# Fitting a minibinder to the strands and helix of a DUF922 protein

How do you cover a protein surface where greasy and polar side chains sit side by side? On this DUF922 domain-containing protein from *Chryseosolibacter*, strands and a neighboring helix mix hydrophobic residues with lysines, glutamines and asparagines. A binder has to bury the former without stranding the latter away from water or a partner.

We follow a 64-residue minibinder through single changes, comparing each mutant with the template, meaning the best design so far. Every structure and effect on binding here is a computed estimate, presumably reasonable, and none is a measurement.

The target sequence: MNKIFYIFLLTLMTTAASAQAQVVNTKAFIEWNPFYSLKWDDFQGKPGEDAAGDAGTSVAIQAKPYMVGKKVQYDVHVLFNKEKSWSRDQSPQLLAHEQLHFDLAEVFARRIRKKIQELEEQNVNEVKAYNKAIQALLEESNEADRQYDMETLHGALDKKQEMWRTKIKEELQQLSAYKKSKRVITAG

The starting binder: MLINIKEFKIGGYDVYASWLPDENGEEYIVYLTIQKGDKVAAAELTFENEEQAKAFIKELERLS

## The target's loops and the end of its helix

Gln35, on the binder's third strand, hydrogen-bonds to the backbone of target Asn125 and Val127 and rests against that valine. Would you expect Q35E to help the binder engage? No, it should hinder engagement, and the mutant cannot be placed reliably on the target. Glutamate has nearly the same shape but lacks the amide's hydrogen-bond donor, which a backbone carbonyl probably needs.

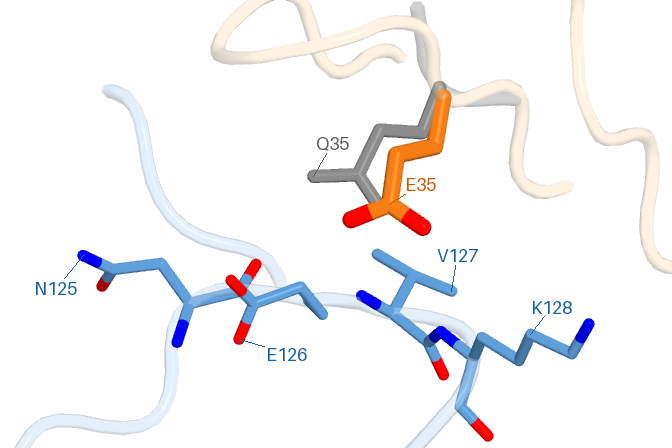
Q35E is laid onto the template's pose near target Asn125, Glu126, Val127 and Lys128, with the old side chain gray, the new one orange and target residues blue. The close-ups each come from a single predicted structure, whose polar contacts are dashed; a bond that most other predictions lack is treated as absent in the text.

Binder loop residue Glu23 touches target Thr26 and makes backbone hydrogen bonds with it and Ala28. How does E23Q change affinity? It is predicted to stay about the same. Gln23 keeps no lasting contact, but the binder shifts and picks up target Phe8 and Leu9, which may offset the loss. We keep Glu23.

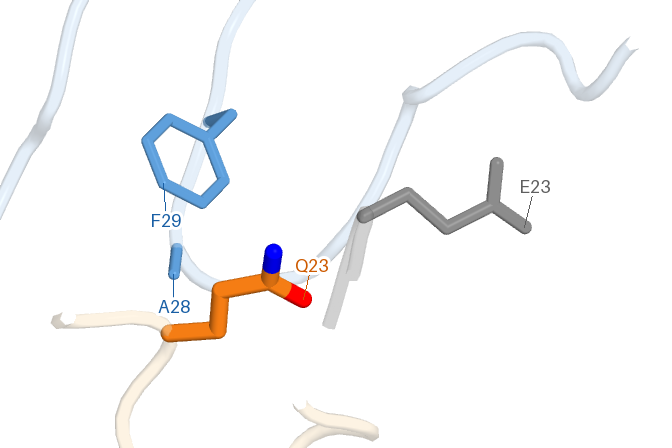
E23Q appears beside target Ala28 and Phe29, with the template laid onto the new pose.

Near the binder's N-terminus, Leu2 leans on target Asn142. Is the L2N mutant worse at binding than the template? No, it is predicted to be equivalent. Asn2 hydrogen-bonds to the same asparagine, apparently an even trade of packing for polar contact. The template stands.

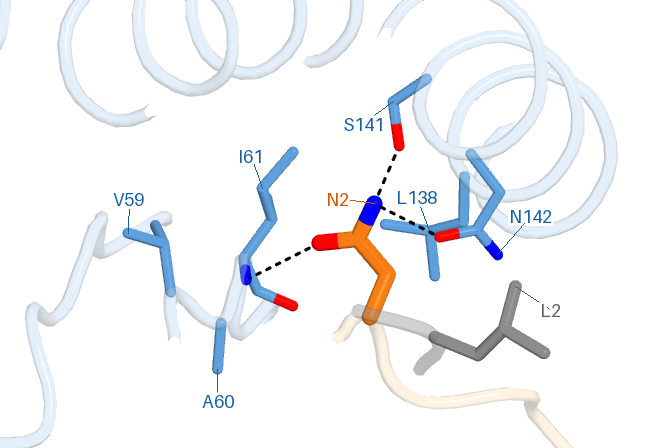
L2N is shown near target Ala60, Leu138 and Asn142, with the template laid onto the new pose.

## The target strand around Lys64 and Pro65

Glu44, on the binder's fourth strand, only grazes target Lys64. Is it true that E44Y would impair recognition? True, recognition is predicted to suffer, and no dependable binding arrangement emerges. Losing a negative charge near the lysine may matter, but so faint a contact explains little.

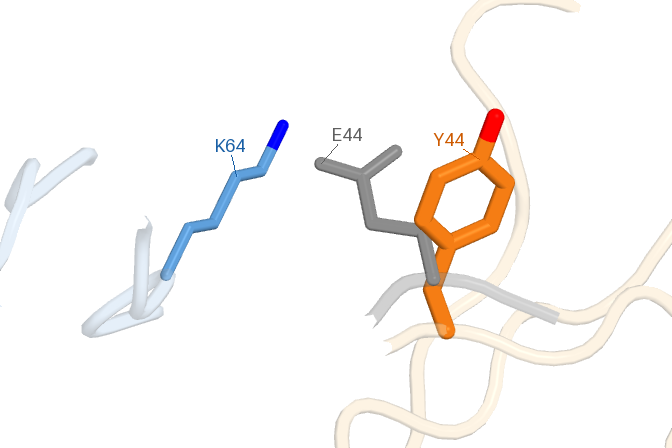
E44Y is shown next to target Lys64.

Tyr31, on the binder's third strand, hydrogen-bonds to target Gln62 and lies across Gln62, Lys64 and Pro65. Does Y31Q improve binding, or is it a liability? It is a predicted liability, leaving the binder's position uncertain. Glutamine can still form hydrogen bonds, so the likelier loss is the ring's broad surface against the proline and the lysine's carbon chain.

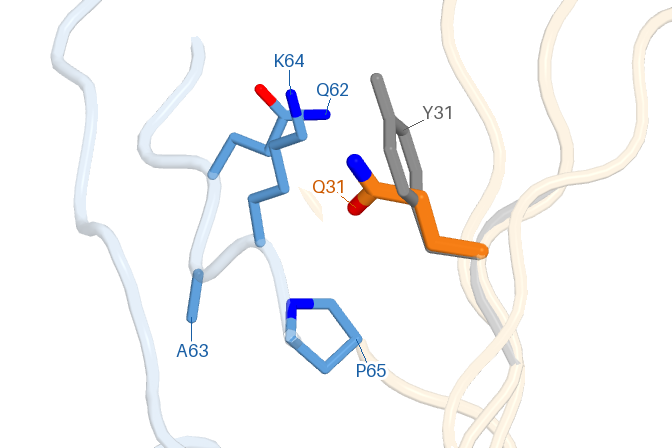
Y31Q is laid onto the template's pose beside target Gln62, Ala63, Lys64 and Pro65.

Ala42, on the binder's fourth strand, nestles against target Pro65, Tyr66 and Met67. How does A42V compare with the template? It probably outperforms it. Val42 meets the same residues, and its extra methyl groups plausibly fill this hydrophobic patch better. The binder also shifts, separating its Lys9 from the like-charged target Lys128, so the benefit may not be purely local. A42V joins the template.

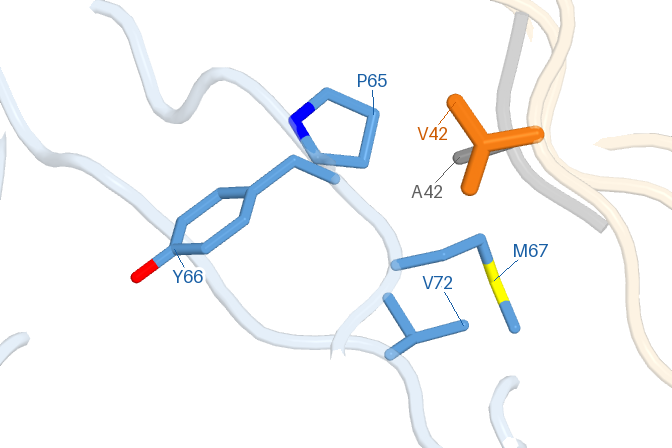
A42V is shown among target Pro65, Tyr66, Met67 and Val72.

## The binder's second strand and nearby loops

Binder loop residue Glu26 forms a salt bridge with target Lys27. Would you expect E26W to help? No, it is expected to hinder engagement. Trp26 finds no stable partner, and the binder shifts, losing contacts with target Thr26 and Phe29. The bulky ring seems to unsettle this edge of the interface, so Glu26 stays.

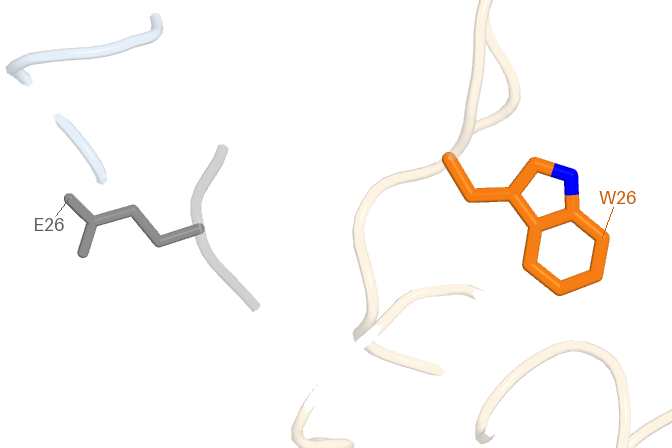
E26W is shown with the template laid onto the new pose and no target residue close enough to draw.

Ser18, on the binder's second strand, has no consistent contact with the target. What does S18M do to affinity? It is predicted to raise it greatly. Met18 lightly brushes Ala63, Pro65 and Tyr74 on the target's strands, plus Asn131 and Ile134 on its helix. A long, flexible hydrophobic side chain probably fills space between them that serine cannot reach. S18M is carried forward with A42V.

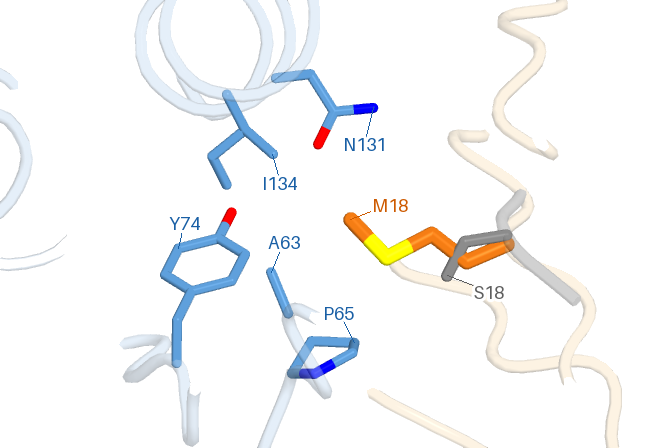
S18M is shown among target Ala63, Pro65, Tyr74, Asn131 and Ile134, with the previous template laid onto the new pose.

Gly11, in a binder loop, just skims target Tyr6. Is the G11K mutant worse at binding? Yes, it is predicted to be far worse. Lys11 does settle against Tyr6, but contacts with target Leu9, Phe29 and Ala60 disappear. The loop may need a backbone shape that only glycine adopts easily.

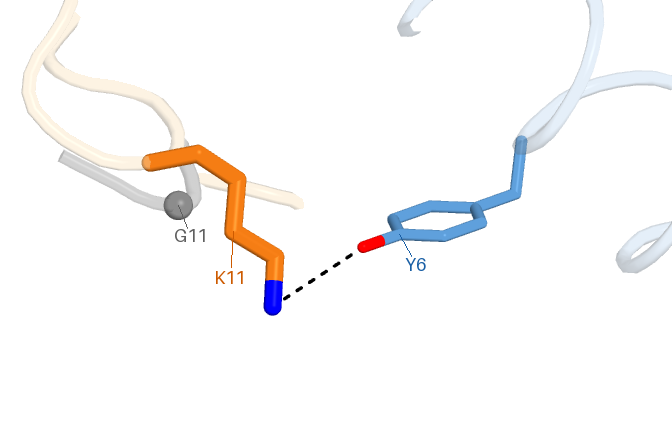
G11K is shown beside target Tyr6.

Binder loop residue Asn24 makes glancing contact with target Thr26, Ala28 and Phe29. Is it true that N24D would impair recognition? True, and the predicted loss is large. Asp24 still grazes Thr26 and Ala28, so the contacts hardly explain it. One possibility is repulsion within a binder loop that already carries Glu23 and Glu26.

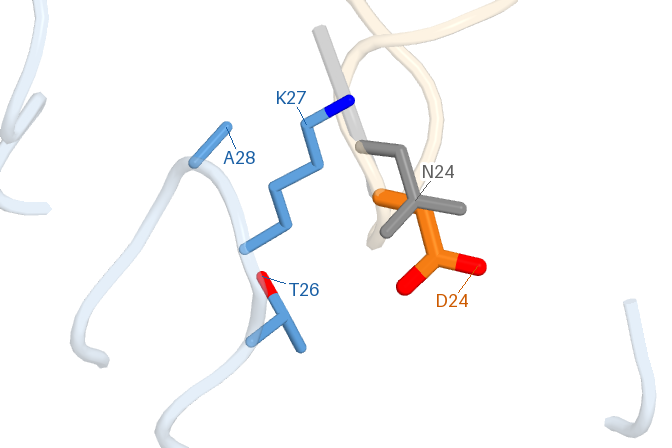
N24D is shown near target Thr26, Lys27 and Ala28.

## From the target's helix across to Phe29 and Gln62

In the current template, Ile5 on the binder's first strand sits loosely against target Asn131, Ile134, Gln135 and Leu138. Does I5F improve binding, or is it a liability? Neither, as the modelled effect is neutral. Phe5 presses more firmly on Asn131 and Gln135, but binder Ile3 and Ile10 lose contacts, perhaps cancelling the gain. Ile5 stays.

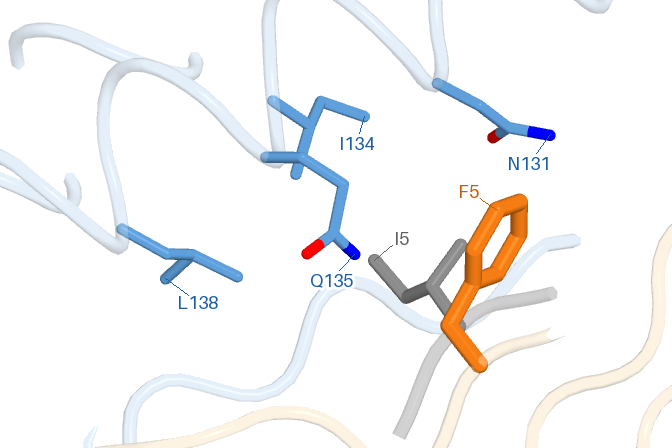
I5F is shown against target Asn131, Ile134, Gln135 and Leu138.

Pro21, on the binder's second strand, rests on target Phe29. How does P21L measure up to the template? It probably falls far short. Leu21 makes no sustained contact, and hydrogen bonds to target Thr26 and Asn142 vanish elsewhere. Leucine is hydrophobic too, which suggests that proline's compact shape and backbone constraint are what count.

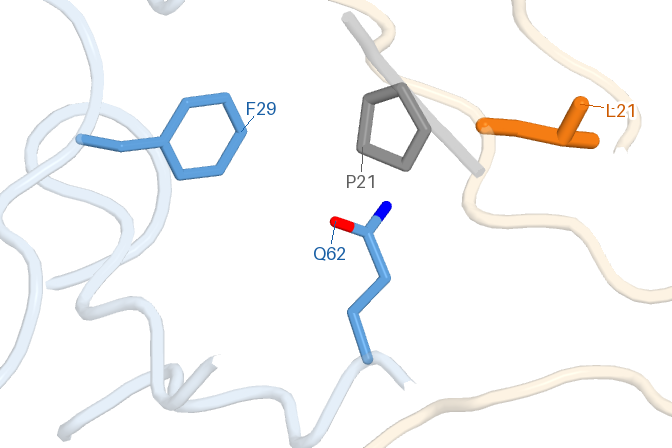
P21L is shown with target Phe29 and Gln62.

Next door, binder Leu20 lies against target Gln62 and Lys64. Would you expect L20F to help the binder engage? Yes, the prediction is that it helps a great deal. Phe20 keeps both contacts and adds target Ala63, so its longer reach probably covers the strand more fully. Contacts with target Tyr6, Leu9 and Met13 drop away despite the gain. L20F joins the template.

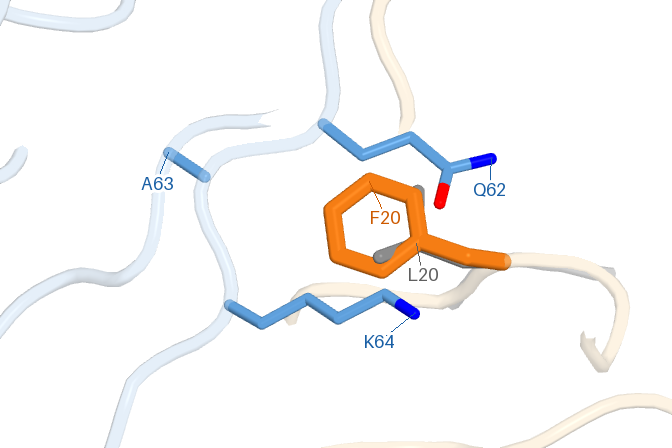
L20F is shown along target Gln62, Ala63 and Lys64.

## The rim and the central strands

Binder loop residue Gly25 lightly touches target Ala28 and Phe29. How does G25E change affinity? It is predicted to lower it sharply. Glu25 has no settled partner, and the binder shifts, pulling its Pro21 off target Phe29. Lost backbone freedom or extra negative charge could each distort the loop, and this mutant cannot separate the two.

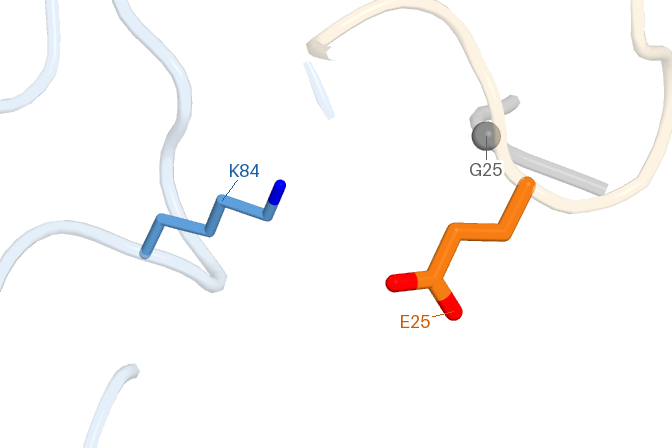
G25E is shown near target Lys84, with the template laid onto the new pose.

Ala41, on the binder's fourth strand, only just reaches target Met67. Is the A41V mutant worse at binding? No, it is computed to be about equal. Val41 contacts target Met13, outside the main site, where extra packing seems to earn little. We keep Ala41.

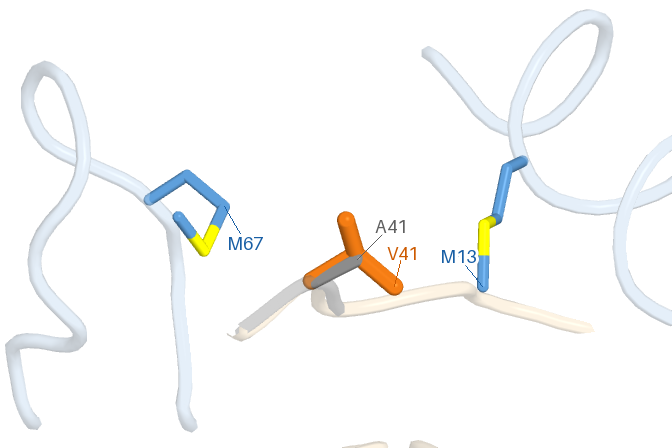
A41V is shown with target Met13 and Met67, with the template laid onto the new pose.

Binder Phe20 now spans target Gln62, Ala63 and Lys64. Is it true that F20M would impair recognition? Not true, as predicted recognition holds steady. Met20 covers Gln62 and Lys64 while binder Met18 takes up Ala63, although the salt bridge to target Lys27 is lost. Since methionine matches phenylalanine where leucine trails it, reach and fit probably matter more than aromaticity. Phe20 stays.

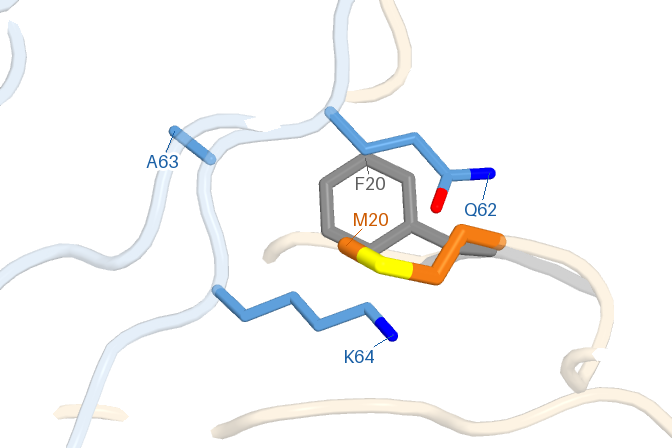
F20M is shown along target Gln62, Ala63 and Lys64.

## The whole interface

The best design combines A42V, S18M and L20F. It is predicted to bind far better than the start, and its interface is modelled with confidence.

Its sequence: MLINIKEFKIGGYDVYAMWFPDENGEEYIVYLTIQKGDKVAVAELTFENEEQAKAFIKELERLS

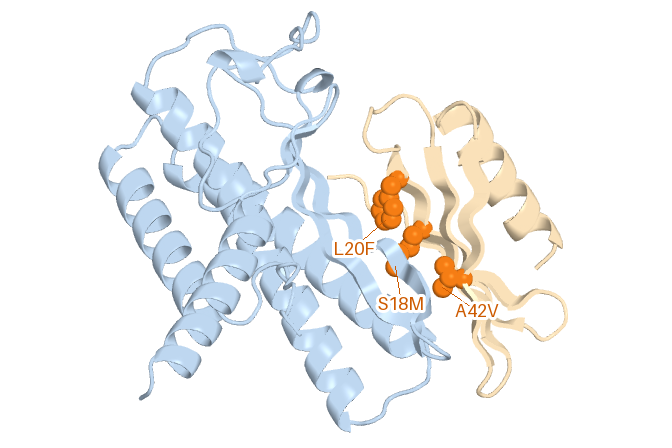
The final complex shows the target in pale blue and the binder in pale orange, with the changed side chains Met18, Phe20 and Val42 as orange spheres.

The predictions favor well-fitted hydrophobic coverage of the target strand from Gln62 to Met67. On the binder, that means phenylalanine or methionine at position 20, tyrosine at 31 and valine at 42, with methionine at 18 reaching between the target's strands and helix. At the edges, they favor binder Gln35 donating a hydrogen bond to the target backbone and binder Pro21 against target Phe29.

Binder positions 2, 5, 23 and 41 tolerate the changes tried but gain nothing from them, so a new contact alone is no sign of progress. The predictions argue against putting charged residues in place of binder Gly11, Asn24, Gly25 or Gln35, and against swapping its Glu26 or Glu44 for large aromatics. Overall, they favor a binder that fills the space over the target's central strand while keeping its own loop glycines and polar anchors.